# A minibinder on the helices of a HEPN domain

## The starting interface

The starting design is a 67-residue, three-helix minibinder that lays its first two helices against the target, a HEPN domain protein from Thermoproteaceae. All structures and binding effects here are computed, not measured, and may be mistaken.

Target: MSLEVAEEYLKRAEEYLKAARTLLGEGLYNAAAVSAEIAAQLSVKALLIKLGVEPPRTHAVRTLLGVVAKYLGGEAADFAAQYRRELIILEDARSLGQYGVPGVDRERAEIAVKTAEAVVDLVKRLWSR

Starting binder: SRSRRRRRIARLVREFLRFMENQDDDEDDERRAEEAQRIFLRAMEAVADGDPSYEEDAEKLLRALHQ

On binder helix 1, Ile9, Val13 and Leu17 rest against the target's Leu28, Ala31 and Val34, and Arg5 forms a salt bridge with target Glu26. On helix 2, Gln37, Phe40 and Leu41 gather around target Tyr16, while Met44 covers target Ala19 and Leu23. Every replacement is made in the binder, and each round is compared with the baseline, the best design so far.

## Helix 2 and the surface around target Tyr16

Round 1 puts serine in place of Glu21, isoleucine in place of Phe40, and valine in place of both Met44 and Ala48. Predicted binding is much weaker, and the starting design remains the baseline. Phe40 and Met44 normally reach target Tyr16, Ala19 and Leu23, and shorter, branched side chains may fall short. The model finds no reliable placement, so this is only an inference.

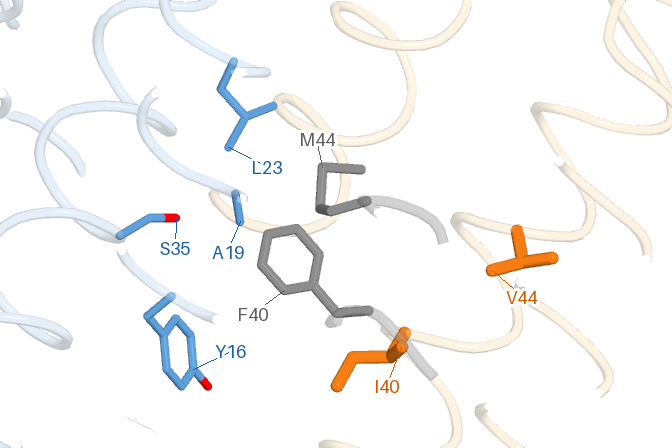
Valine for Met44 and isoleucine for Phe40, laid onto the earlier pose by target Tyr16, Ala19 and Leu23, with old side chains gray, new ones orange and target residues blue. Each close-up shows one of several predicted models, with close polar atoms joined by dashes; the text counts only contacts that most of the models share.

Round 2, phenylalanine in place of Leu41, is predicted to improve binding and becomes the baseline. The ring meets the same target residues as the leucine, Glu15 and Tyr16, probably offering them a broader surface. Elsewhere, binder Val47 gains contact with target Glu26, while helix 1 loses a hydrogen bond to target Gly27 and its packing against target Tyr99.

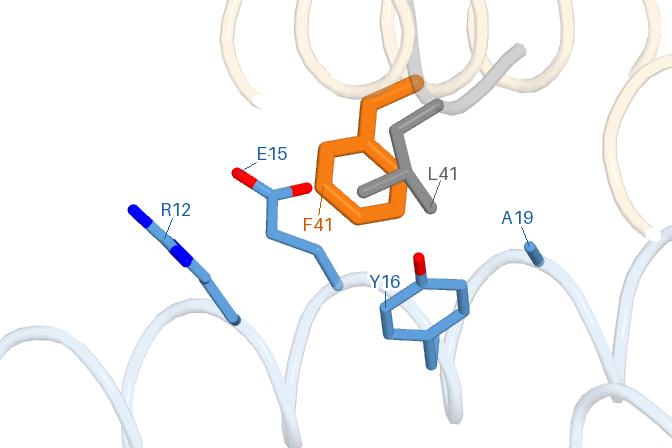
Phenylalanine for Leu41, beside target Glu15 and Tyr16.

Round 3 has tyrosine in place of Ile9, histidine in place of Phe41 and aspartate in place of Glu45. It scores far below the baseline and is dropped. The binder docks differently: Tyr9 lies on target Ala69 and Lys70, His41 on target Arg62 and Thr63, and Asp45 pairs with target Arg62 and Arg84. These contacts apparently cannot make up for the former ones at target Leu28, Glu15, Tyr16 and Lys18.

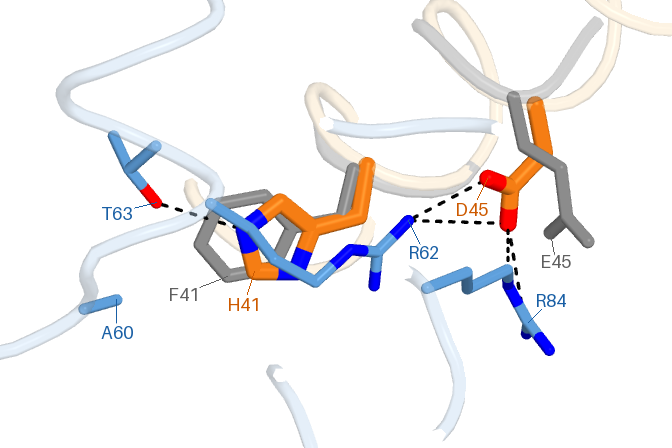
Histidine for Phe41 and aspartate for Glu45 near target Arg62, Thr63 and Arg84, with the old binder laid onto the new pose.

## Contacts along both helices

With phenylalanine in place of Arg5, alanine in place of Val13 and serine in place of Val47, round 4 is far less likely to bind, by the model, and is discarded. No dependable pose emerges. The replacements remove the charge that pairs with target Glu26 and trim the side chains against target Leu23, Ala31 and Thr22, but their effects cannot be separated.

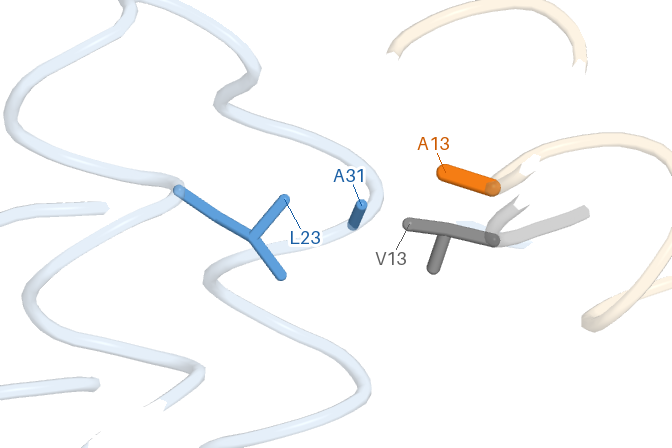
Alanine for Val13, near target Leu23 and Ala31.

Round 5 uses tyrosine in place of Phe16, valine in place of Phe41, and aspartate in place of both Glu21 and Glu45. The set is computed to be strongly unfavorable and is not kept. The binder's position becomes uncertain. Both replaced phenylalanines lie against target Tyr16 in the baseline, and the glutamates pair with target Arg94 and Lys18, so altered packing and shorter reach are both plausible causes.

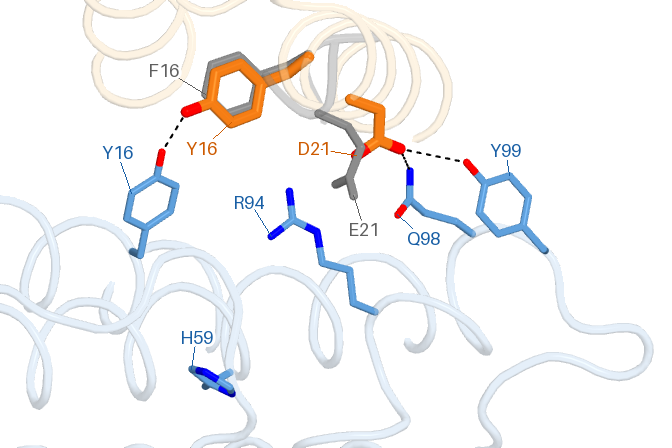
Aspartate for Glu21 and tyrosine for Phe16, with target Tyr16, Arg94 and Gln98.

## Target Arg12, Val34 and Arg94

In round 6, aspartate in place of Glu34 leaves predicted binding about level, so the baseline stands. The shorter acid still forms the salt bridge with target Arg12, suggesting that either length serves.

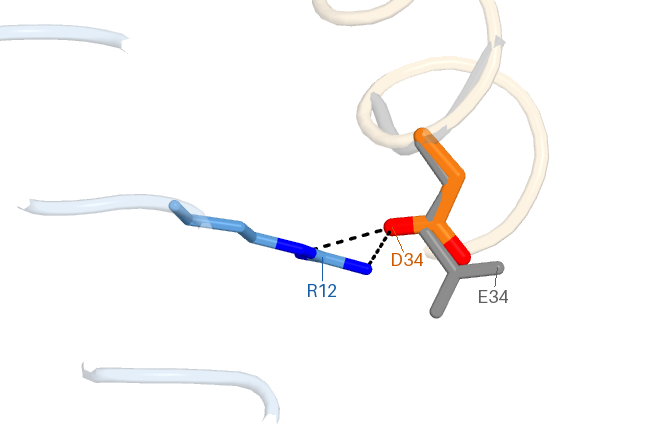
Aspartate for Glu34, beside target Arg12.

Round 7 brings methionine in place of Arg14, isoleucine in place of Leu17 and glutamate in place of Gln37. Predicted binding is stronger, and all three enter the baseline. Met14 lies against target Asn30 and Ala31, where the arginine had no lasting contact, and Ile17 stays on target Val34. Glu37 keeps the glutamine's hydrogen bond and packing with target Tyr16, and its negative charge adds a salt bridge to target Arg12. Either the added nonpolar contact or the charge pair could account for the gain.

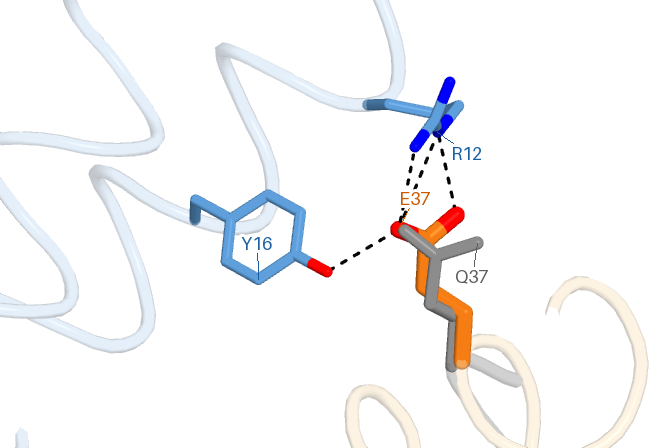
Glutamate for Gln37, with target Arg12 and Tyr16.

Round 8, glutamine in place of Glu21, scores roughly even with the baseline and is not adopted. The neutral amide keeps the hydrogen bond to target Gln98 but gives up the salt bridge to target Arg94. That charge pair seems to contribute little.

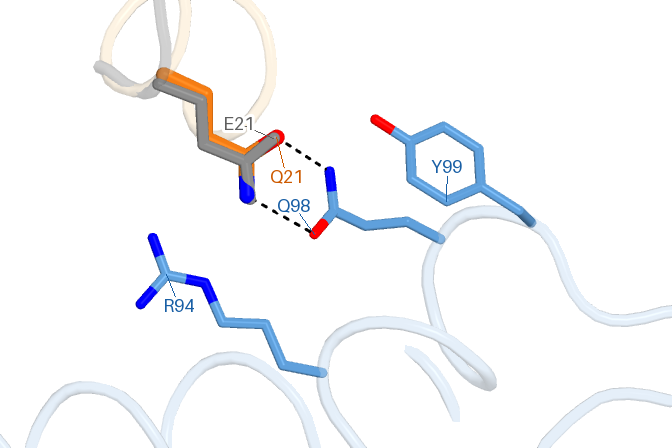
Glutamine for Glu21, near target Arg94 and Gln98.

## Helix 1 and the surface around target Ala31

Round 9 places glycine in place of Ala10, alanine in place of Val13 and phenylalanine in place of Ile17. The combination is computed to be about neutral, and the baseline holds. Phe17 spreads over target Ala31, Val34, Ser35 and Ile38, where isoleucine met only Val34. Meanwhile Gly10 only grazes target Leu28, and Ala13 largely withdraws from target Leu23 and Ala31. Gains and losses may cancel.

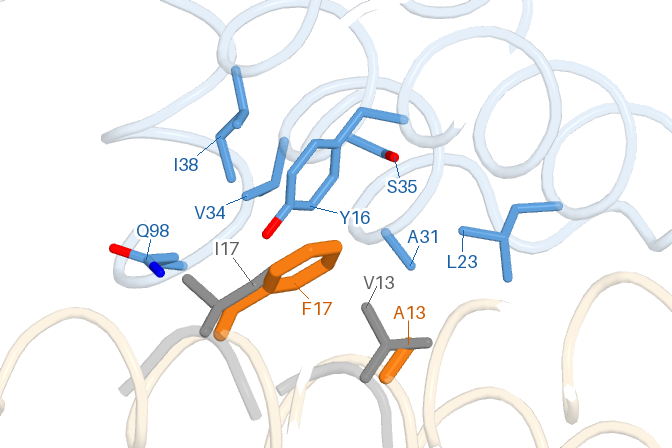
Phenylalanine for Ile17 and alanine for Val13, among target Leu23, Ala31, Val34, Ser35 and Ile38.

Round 10 repeats glycine in place of Ala10 and phenylalanine in place of Ile17, adding valine in place of Gln23 and aspartate in place of Glu59. This design scores above the baseline and succeeds it. Phe17 makes the same broad contact, now with Val13 retained, and binder Met14 shifts from target Asn30 to Gln98. The ring is the likeliest contributor, since Gly10 loses packing and binder Val23 and Asp59 have no steady hold on the target. No variant tests it alone, however.

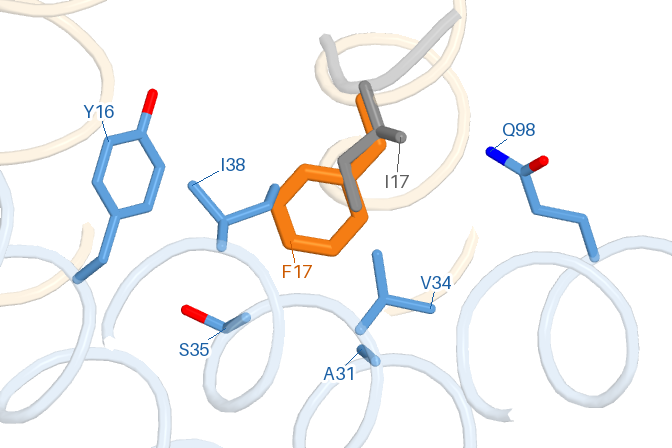
Phenylalanine for Ile17, with target Ala31, Val34, Ser35 and Ile38.

## The middle and margins of the binding face

Round 11, with histidine in place of Phe16, leucine in place of Phe41 and alanine in place of Met44, is predicted to impair binding severely and is set aside. The model cannot settle on a pose. Leucine at 41 is compatible with docking in the starting design, so suspicion falls more on the polar histidine facing target Tyr16, or on the gap alanine would leave over target Ala19 and Leu23.

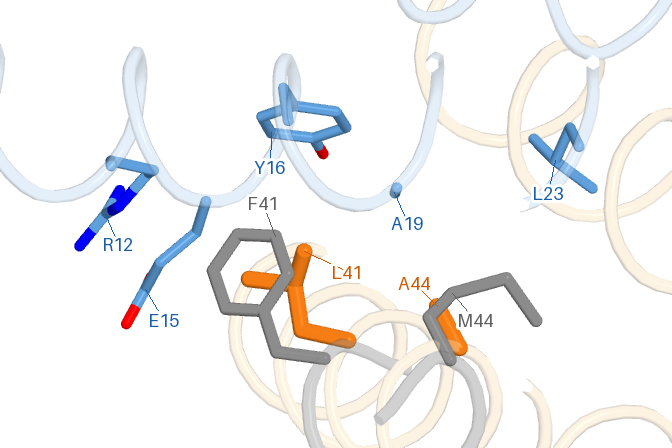
Leucine for Phe41 and alanine for Met44, near target Glu15, Tyr16, Ala19 and Leu23.

Round 12 takes valine in place of Ile9, alanine in place of Val13 and aspartate in place of Arg18. Predicted binding hardly moves, and the baseline is retained. Val9 still reaches target Leu28, and Asp18, like the arginine, merely brushes target Gln98. Ala13 again loosens contact with target Leu23 and Ala31. Its tolerance here suggests that it does not explain round 4 by itself.

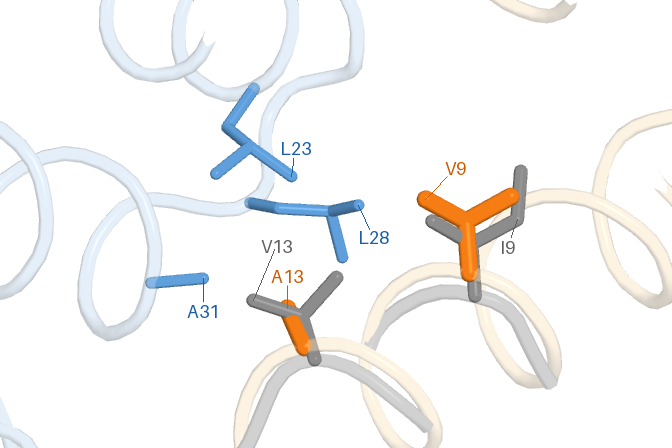
Alanine for Val13 and valine for Ile9, by target Leu23, Leu28 and Ala31.

In round 13, the binder has lysine in place of Arg6, glutamine in place of Met14, proline in place of Ala48 and valine in place of Ala64. It is about as likely to bind as the baseline, by the model, and is not carried forward. Lys6 lies along target Gly27 and Leu28, Pro48 keeps contact with target Thr22, and Val64 stays off the interface. Gln14 loses the methionine's packing on target Ala31 and Gln98, which hints that it is dispensable. Binder Glu45 gains a salt bridge with target Lys18 but also nears the like charge of target Glu15.

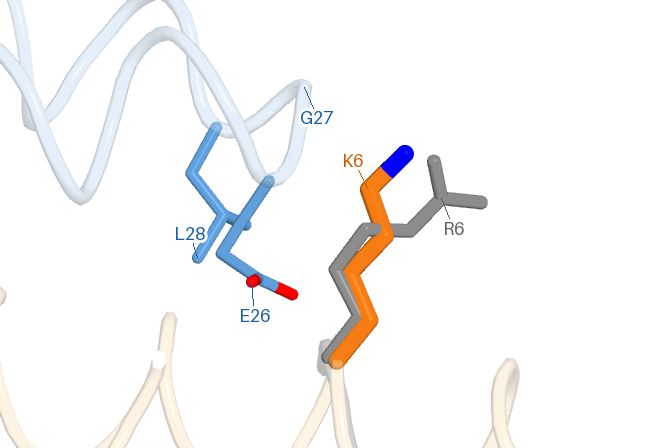
Lysine for Arg6, beside target Gly27 and Leu28.

Alanine in place of Ser53, in round 14, makes little difference to predicted binding, and the serine stays. Neither side chain at this helix 3 position engages the target.

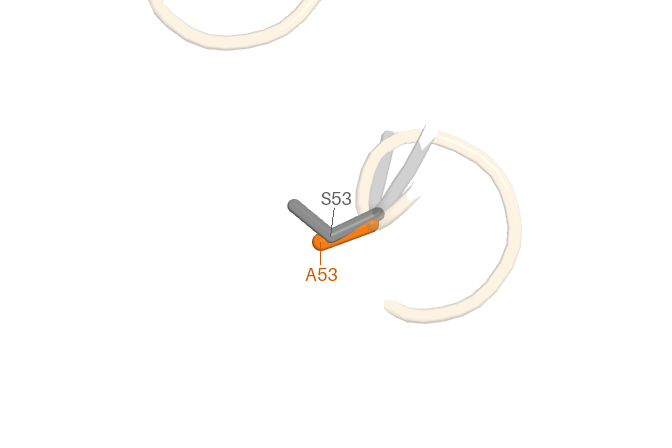
Alanine for Ser53, with no target residue close enough to draw.

## Target Leu23, Ile38 and their surroundings

Round 15 combines glutamine in place of Arg5, leucine in place of Arg6, tyrosine in place of Arg18 and histidine in place of Met44. Predicted binding is far weaker, so the baseline continues. No convincing complex forms. Gln5 lacks the charge to pair with target Glu26, and histidine is a stiff, polar substitute for the methionine over target Ala19 and Leu23. Either may matter.

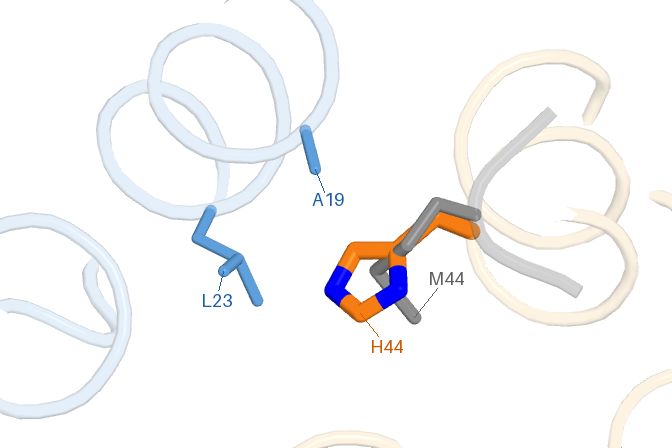
Histidine for Met44, near target Ala19 and Leu23.

Round 16 sets valine in place of Phe17, leucine in place of Glu21 and isoleucine in place of Glu37. These replacements are computed to be highly unfavorable and are left behind. Val17 touches only target Val34, and Leu21 cannot pair with target Arg94. Ile37 still packs against target Arg12 but loses that salt bridge and the hydrogen bond to target Tyr16. Binder Phe40 also comes away from target Tyr16 and Ala19. Given round 8, the losses at 17 and 37 probably outweigh the lost charge at 21.

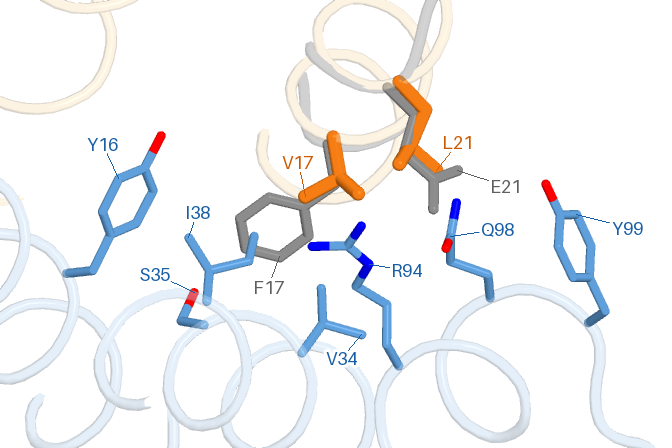
Valine for Phe17 and leucine for Glu21, with target Val34, Ile38, Arg94 and Gln98.

With isoleucine in place of Val13, glutamate in place of Phe17 and tryptophan in place of Phe40, round 17 scores far below the baseline and is rejected. Its pose is unresolved. Glu17 would press a charge against the largely nonpolar patch of target Ala31, Val34 and Ile38, while the larger residues at 13 and 40 could crowd the interface.

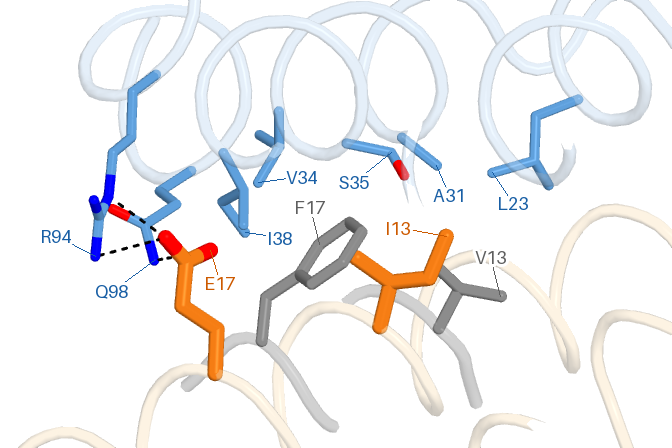
Glutamate for Phe17 and isoleucine for Val13, near target Leu23, Ala31, Val34 and Ile38.

Round 18, asparagine in place of Asp49, is predicted to leave binding essentially unchanged, and the baseline stays. Neither residue makes lasting contact with the target.

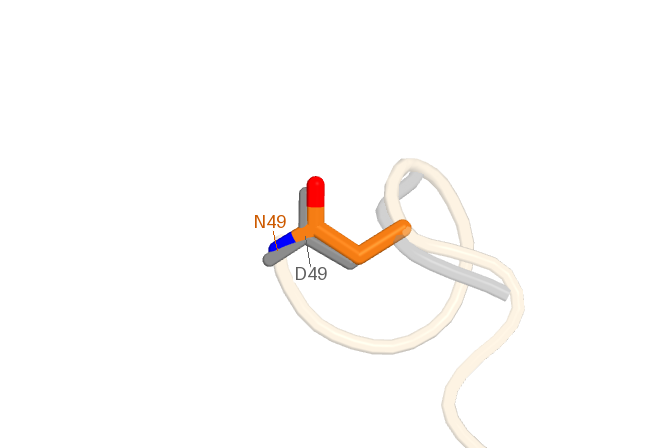
Asparagine for Asp49, with no target residue near enough to show.

## What the target wants

The best design overall comes from round 10 and carries Gly10, Met14, Phe17, Val23, Glu37, Phe41 and Asp59. Its interface is modelled with confidence, and its predicted binding is much stronger than that of the start.

Final binder: SRSRRRRRIGRLVMEFFRFMENVDDDEDDERRAEEAERIFFRAMEAVADGDPSYEEDADKLLRALHQ

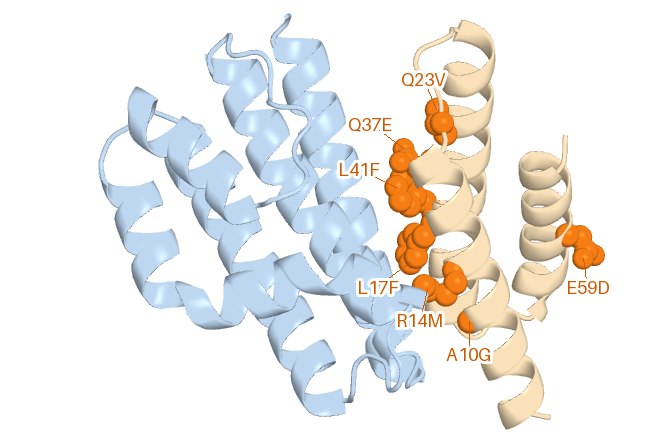
The final complex, with the target pale blue, the binder pale orange and side chains that differ from the start as orange spheres.

The predictions favor a broad nonpolar face on binder helices 1 and 2. Phenylalanines at binder positions 16, 40 and 41 surround target Tyr16, and another at 17 covers target Ala31, Val34, Ser35 and Ile38. A long, flexible nonpolar residue at 44 suits target Ala19 and Leu23. Of these choices, only Phe41 shows its benefit in isolation.

Beside that face, the favored design has an acid at binder position 37, which engages both target Arg12 and Tyr16, and a positive residue at 5 opposite target Glu26. Binder positions 6, 9, 13, 14, 21, 34 and 48 each tolerate an alternative, and the replacements at 49 and 53, off the interface, change little.

The predictions argue against shrinking the central nonpolar side chains, putting polar or charged groups among them, or removing the charges at binder positions 5 and 37. Those warnings come from combined replacements, so they are firmer for the face as a whole than for any single position.